Target, glutaredoxin from Pseudomonadota: MQHTEIYFKTWCPYSQNALALLDKKGVSYTAIDVTNDLPRELEMRERTGRTSVPQIFIGELHVGGFDDINALDKSGKLDELLAGEDATVAA

Starting nanobody (VHH), numbered sequentially along the chain: EVQLLESGGGEVQPGGSLRLSCAASGFTFSRTAMSWYRQAPGKQREWVSVITRDGATYYAESVKGRFTISRDNAKNTLYLQMSSLRAEDTAVYYCARLDRRSRYRPQWSWGQGTLVTVKP

The predicted pose of the binder on its target:
């Protein structure tokens, strides 16, 4: 099982939707709240090159934000990534 | 090995002042952003302030205007000048830095903390 991490802000609707999607999948994940934590937000920005939340990682793969993980779910690929099947993933 | 050692905590009256220090070793201090966090009893650890390697400073809203972060790169020391202290500032204060040796899985280094008690 790949380790999943999500950077989020508590008030952000996209963050809330991404958290809800991960909860629906029933997977364990690390939720990193950056709402009032500038160093954690800068960590996210440096790690991803992005300034927005949410930002999701599955293992070492930067999936992106809610639109990205939602698209993976609709195509069926998210379940494969979470399980670690098809470890070949385009960056 | 990265080591961070906080000092300067103690008891103080409301409205009082304290200066915290953090002695750092085991990394290139002058090229590293440094932060203060605090944890009050029964609460989650919260961010207080950060100073970048270029000296830019940022503060949590709850301490803005009362706390000043600074650094002395020649002494590898981080400081937090606290003024106008309030009871809600009572906490263990931690010096921290983000370990950037691995960008895909960043790790944090923390000191053991120094207790600040503001009497009610």

All structures and binding outcomes here were computed, and none was measured in an experiment.

## Variant 1

The starting binder received Y to H at position 58 in CDR2 and W to P at position 108 in CDR3, and the modelled interaction got weaker. Both replacements reduced aromatic surface, and proline also restricted the backbone. Neither the start nor the variant had a reliable placement on the target, so no lost contact could be identified. The start was kept.

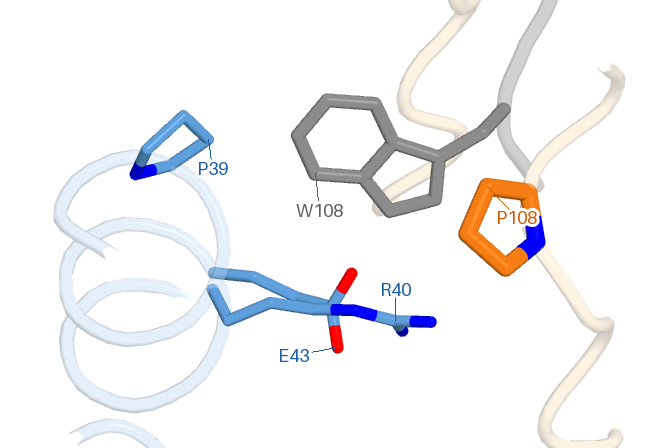
W to P at binder position 108, with the old side chain in gray, the new one in orange and target P39, R40 and E43 in blue. Throughout, dashed lines are the polar contacts of just the one model drawn; only those that persist from model to model count as bonds in the text.

## Variant 2

R to E at position 103 and W to Y at position 108 gave a poorer predicted binder than the start. The first replacement reversed a charge in CDR3, and the second put a smaller aromatic ring in the same loop. The binding geometry was too uncertain to show which mattered, and both were dropped.

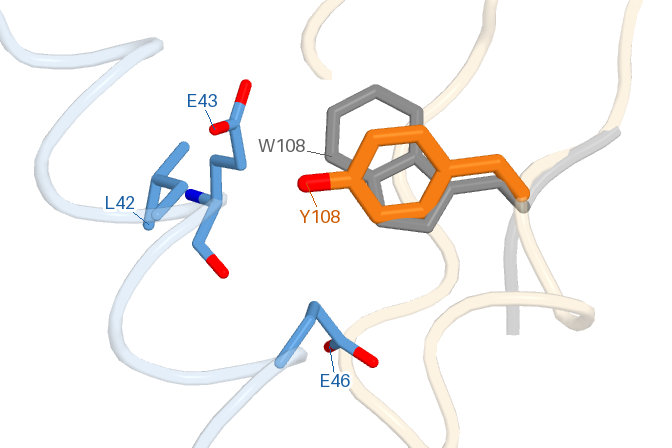
W to Y at binder position 108 near target L42, E43 and E46, with the old binder laid onto the new pose.

## Variant 3

Y to N at position 58 with R to K at position 103 was predicted to be harmful. Asparagine replaced the CDR2 ring with a small amide, while lysine kept the positive charge but lacked arginine's broad hydrogen-bonding group. No dependable contacts were available to explain the decline, and the start remained the best design so far.

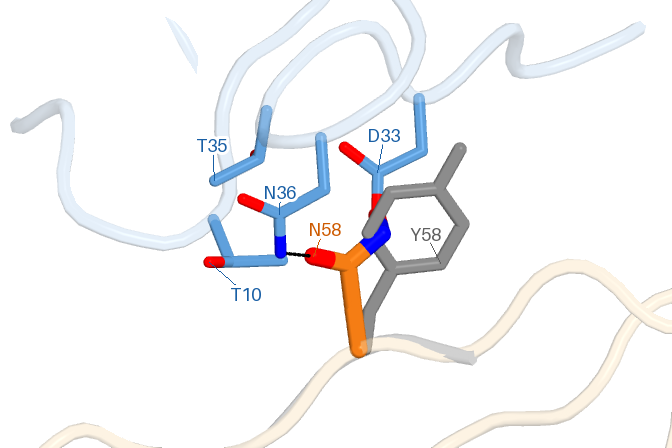
Y to N at binder position 58 near target T10, D33, T35 and N36, with the old binder superimposed on the new pose.

## Variant 4

R to T at position 105 and W to P at position 108, both in CDR3, were together predicted to be harmless, though without benefit. Losing a charge and a large ring made little difference to a binder that still had no settled position on the target. Neither replacement was carried forward.

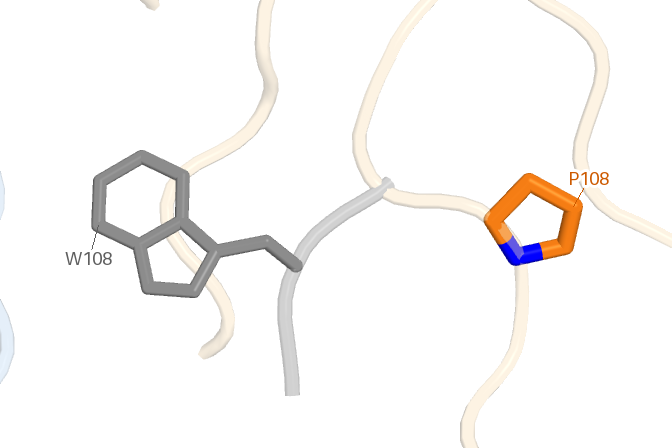
W to P at binder position 108, with the old binder laid onto the new pose and no target residue close enough to draw.

## Variant 5

With A to I at position 56 and Y to G at position 104, the modelled interaction stayed about the same. CDR2 gained a branched hydrophobic side chain, and CDR3 traded a ring for backbone freedom. The arrangement of the complex remained uncertain, and the start was retained.

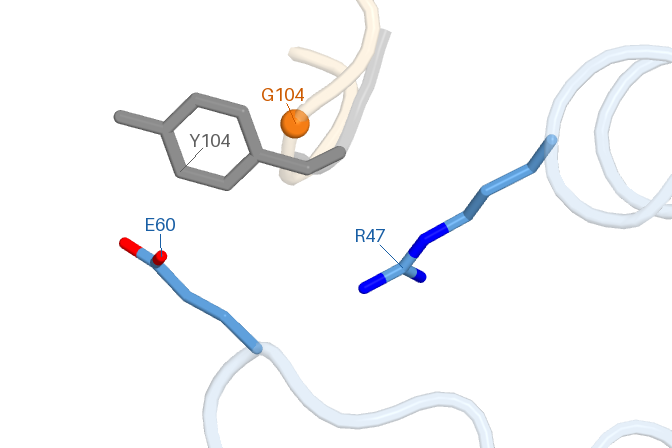
Y to G at binder position 104, shown with target R47 and E60.

## Variant 6

Y to S at position 104 and R to T at position 105 weakened the modelled interaction. Two large neighbouring CDR3 side chains became small hydroxyl-bearing ones, reducing the loop's surface and positive charge. Without a trustworthy pose, the loss could not be tied to any target residue. The pair was discarded.

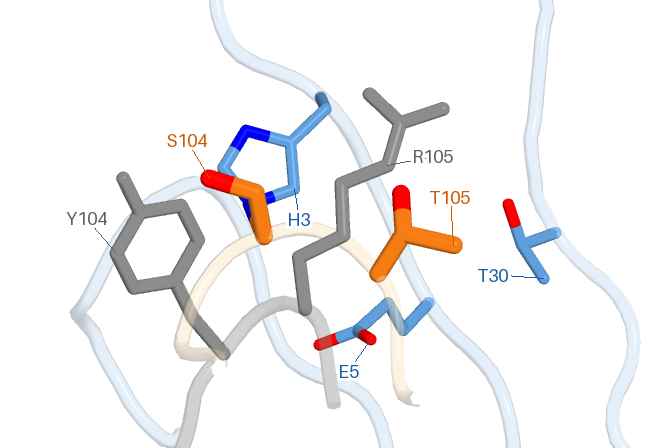
Y to S at binder position 104 and R to T at 105 near target H3, E5 and T30, with the old binder overlaid on the new pose.

## Variant 7

The combination of R to G at position 103 and R to T at position 105 was a poorer predicted binder than the start and was not kept. CDR3 lost two positive charges, which may have reduced its attraction to acidic target residues, although no reliable contacts supported that reading.

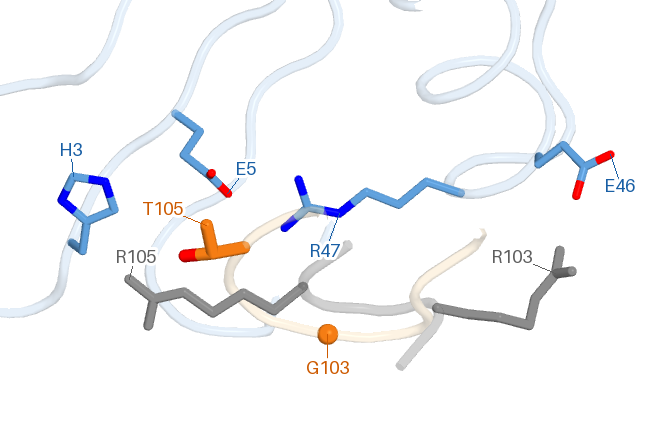
R to G at binder position 103 and R to T at 105, with target H3, E5, E46 and R47.

## Variant 8

R to Y at position 103 together with W to Y at position 108 was predicted to be harmful. Tyrosine could offer packing and hydrogen bonding at both CDR3 sites, but neither arginine's charge nor tryptophan's breadth. The model left the actual contacts unresolved, and the start stayed in place.

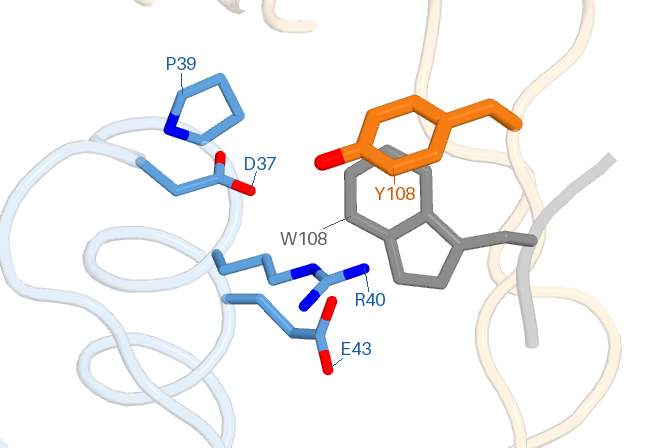
W to Y at binder position 108, alongside target D37, P39, R40 and E43.

## Variant 9

After Y to K at position 104 and P to N at position 106, the modelled interaction got weaker. CDR3 gained a positive charge and lost proline's backbone constraint. Added charge was evidently not enough in this pairing, but the doubtful placement allowed no closer explanation. Both replacements were dropped.

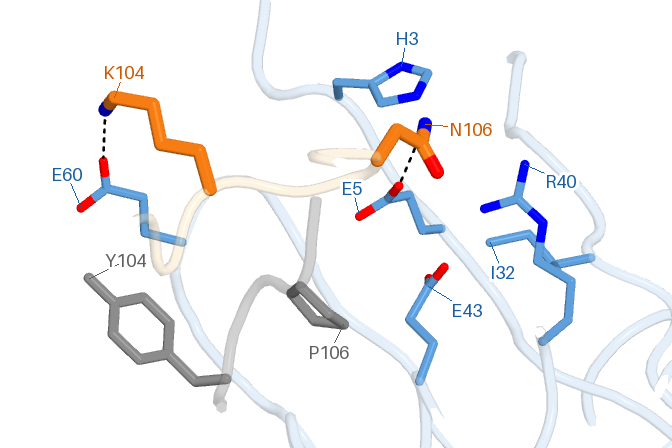
Y to K at binder position 104 and P to N at 106 near target H3, E5, I32, R40, E43 and E60, with the old binder laid onto the new pose.

## Variant 10

R to K at position 103 and R to H at position 105 produced a poorer predicted binder, leaving the start as the best design so far. Lysine preserved one CDR3 charge, whereas histidine is mostly neutral at physiological pH. No well-defined interface emerged to separate their effects.

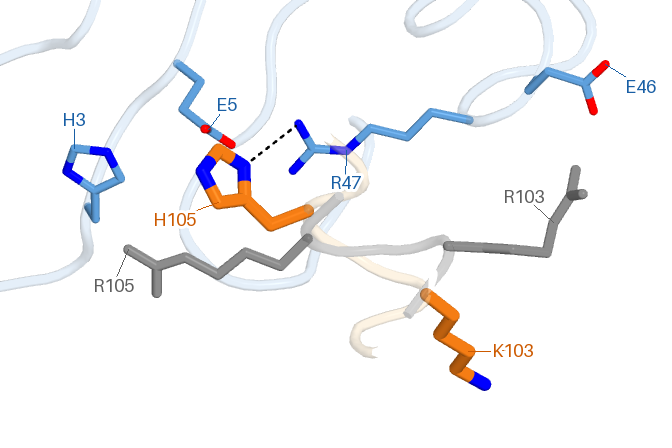
R to K at binder position 103 and R to H at 105, with target H3, E5, E46 and R47.

## Variant 11

R to H at position 103 and Y to W at position 104 were jointly predicted to be harmful and were set aside. The contacts were again uncertain. Every variant lacking binder R103 had so far fared worse, which suggested a role for that arginine, although each also carried a second replacement.

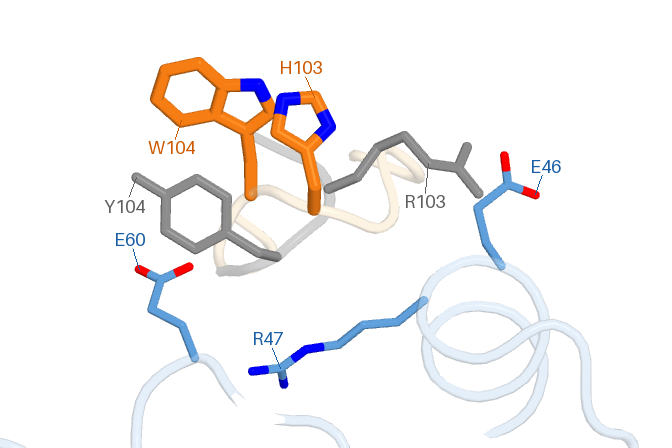
R to H at binder position 103 and Y to W at 104, with target E46, R47 and E60.

## Variant 12

S to F at position 35 in CDR1 and Y to G at position 58 in CDR2 made the modelled interaction weaker than that of the start. One site gained a bulky ring and the other lost one. Crowding or lost packing could have been responsible, but the structure was too uncertain to tell. Neither was kept.

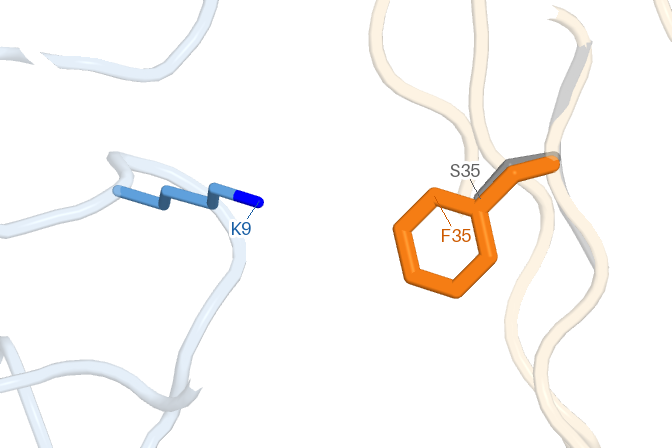
S to F at binder position 35 near target K9, with the old binder superimposed on the new pose.

## Variant 13

S to R at position 35 with R to H at position 100 gave a poorer predicted binder. The pair effectively moved a positive charge from CDR3 to CDR1 and again enlarged a small serine. No credible binding mode accounted for the result, and the start was retained.

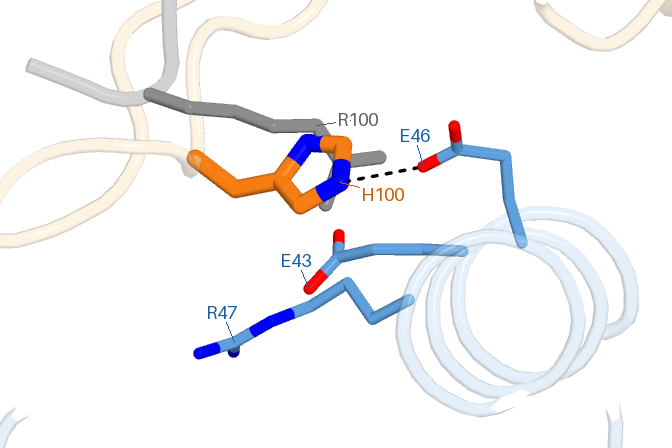
R to H at binder position 100 near target E43, E46 and R47, with the old binder overlaid on the new pose.

## Variant 14

R to Y at position 103 and Y to R at position 104 were predicted to be harmful as a pair and were dropped. The swap preserved the composition and net charge of CDR3, so the order of its side chains appeared to matter. Their partners on the target could not be assigned.

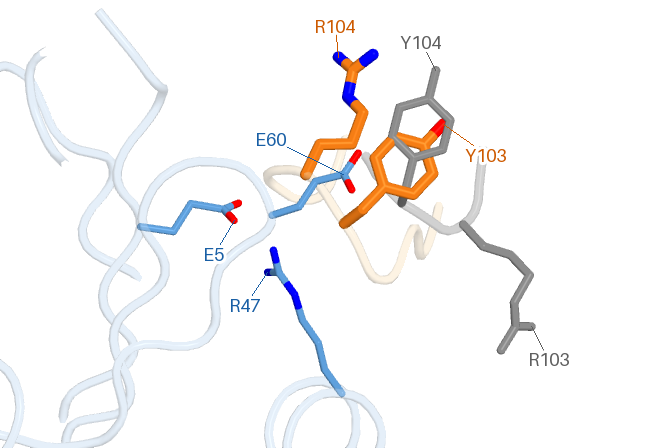
R to Y at binder position 103 and Y to R at 104 near target E5, R47 and E60, with the old binder laid onto the new pose.

## Variant 15

With R to K at position 100 and W to Y at position 108, the modelled interaction weakened. Both CDR3 replacements were conservative, keeping a positive charge and an aromatic ring respectively. The poorly defined complex offered no explanation, and the start was still the best design so far.

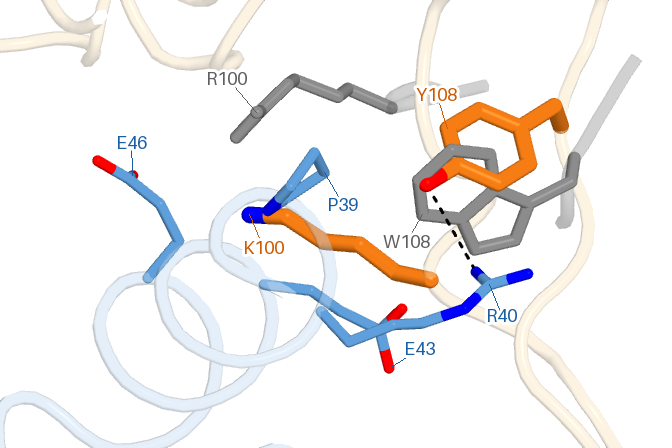
R to K at binder position 100 and W to Y at 108, with target P39, R40, E43 and E46.

## Variant 16

T to S at position 32 in CDR1 and R to F at position 100 in CDR3 gave a better predicted binder. Where the start had no reliable placement, this variant settled against a target helix, with binder F100 resting on target L42, E43 and E46. Binder S32 made no consistent contact with the target.

A phenyl ring can cover a leucine and the carbon portions of glutamate side chains, so this patch may have suited a nonpolar surface despite its acidity. That would fit the poorer results of the variants carrying histidine or lysine at position 100. The contacts pointed to F100, but neither replacement was tested alone. Both were carried forward in the new best design so far.

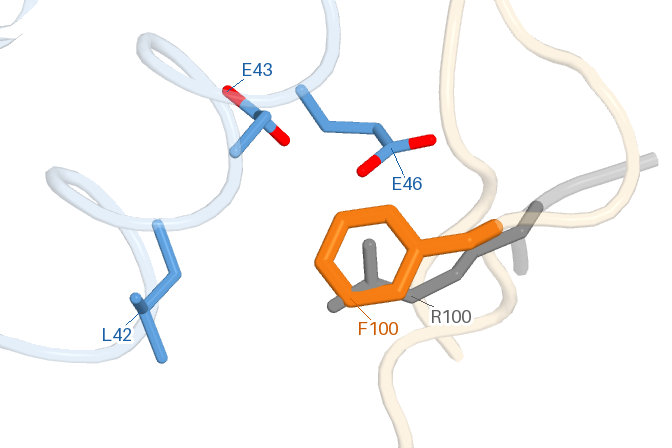
R to F at binder position 100, with target L42, E43 and E46.

## Variant 17

A to L at position 33 in CDR1 and Y to G at position 104 in CDR3, added to variant 16, were predicted to be helpful. Binder A33 had made no persistent contact, whereas the longer L33 just reached target L42. Binder Y104 had formed a backbone hydrogen bond to target R47, and G104 kept no regular contact at all. Further along CDR3, binder R105 now lay against target R47, and binder P106 against target E46.

Glycine may have let the loop rearrange, exchanging a hydrogen bond for packing, while leucine began to extend the hydrophobic contact. The same glycine had brought no gain in variant 5, with a different partner and parent, so any benefit from it seemed to depend on context. This variant became the best design so far.

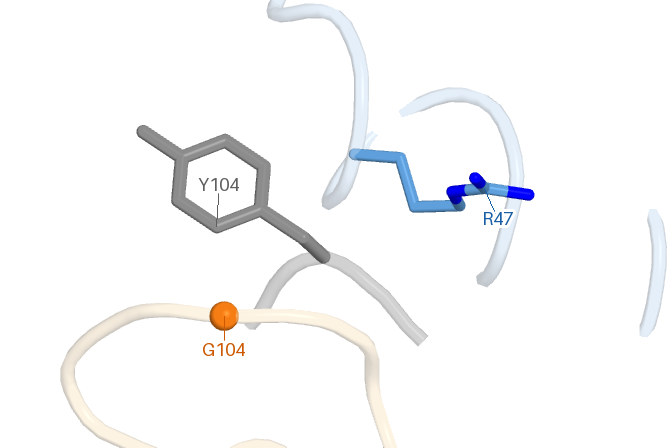
Y to G at binder position 104, shown with target R47.

## Variant 18

F to D at position 29 in CDR1 and Q to E at position 107 in CDR3 made the modelled interaction far stronger than in variant 17. Neither position held a steady contact with the target before or after, and the differences appeared elsewhere. Binder L33 now packed properly against target L42, binder V50 joined it there, and binder S35 met target P39. Meanwhile, binder F100 left target L42, binder R105 lost its packing with target R47, and binder P106 lost its packing with target E46.

The two new negative charges, or the removal of the phenyl ring, may have altered the loops or the way the binder sat on the helix. Direct contacts did not explain the large gain, and it could not be divided between the replacements. Both were kept.

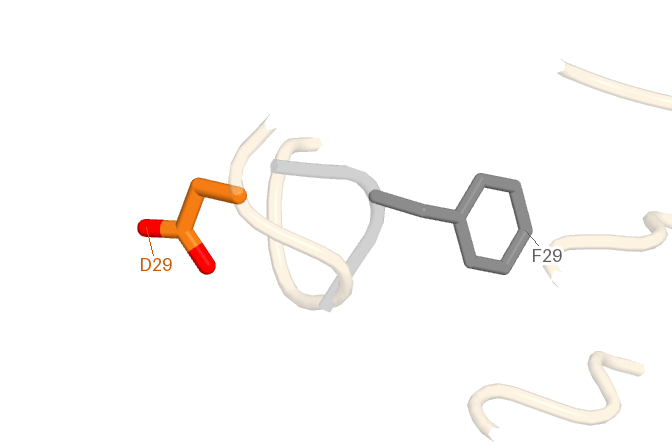
F to D at binder position 29, with the old binder laid onto the new pose and no target residue near enough to draw.

## Final design

Variant 18 was the best overall and a far better predicted binder than the start, with a confidently modelled interface. It combined F to D at position 29, T to S at 32, A to L at 33, R to F at 100, Y to G at 104 and Q to E at 107.

Final sequence: EVQLLESGGGEVQPGGSLRLSCAASGFTDSRSLMSWYRQAPGKQREWVSVITRDGATYYAESVKGRFTISRDNAKNTLYLQMSSLRAEDTAVYYCARLDFRSRGRPEWSWGQGTLVTVKP

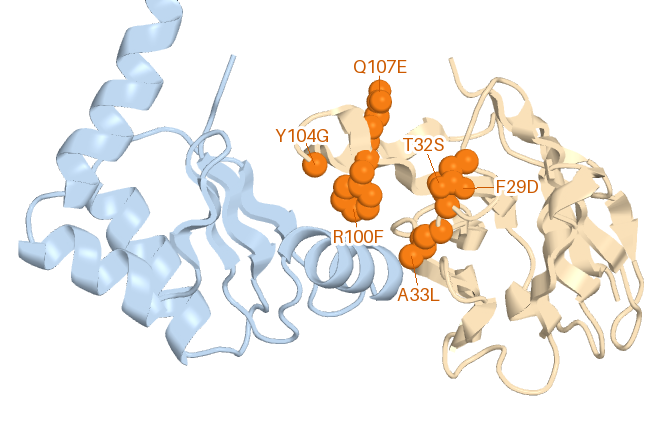
The whole final complex, with the target in pale blue, the binder in pale orange and side chains that differ from the start as orange spheres.

## What the predictions favored

The predictions favored hydrophobic and aromatic side chains over the target's helical L38, P39 and L42. Binder L33 and V50 covered target L42, binder Y58 met target L38, and binder S35 and V50 sat against target P39. The framework contributed too: binder W47 spanned target D37, L38 and P39, while binder Y37 packed against target D37 and P39 and hydrogen-bonded to the aspartate.

The charged stretch of the helix was also met largely by nonpolar side chains. Binder F100 lay on target E46 and R47, binder L98 on target E43, and binder P106 on target E43 and R47. Binder W108 packed against target P39 and R40 and hydrogen-bonded to target E43. Arginines suited sites with an acidic partner, forming salt bridges from binder R53 to target E46 and from binder R103 to target E60.

On the binder, the predictions argued against replacing R103 or Y58 and against bulky residues at position 35, and no variant that replaced W108 improved. At position 104, only glycine appeared in variants that held level or gained. Since all replacements came in pairs, these preferences remained inferences. Overall, the predictions favored a small residue at 35, aliphatic side chains at 33 and 50, aromatics at 58, 100 and 108, and arginine at 103, with the acidic pair at 29 and 107 apparently helping from outside the contact surface.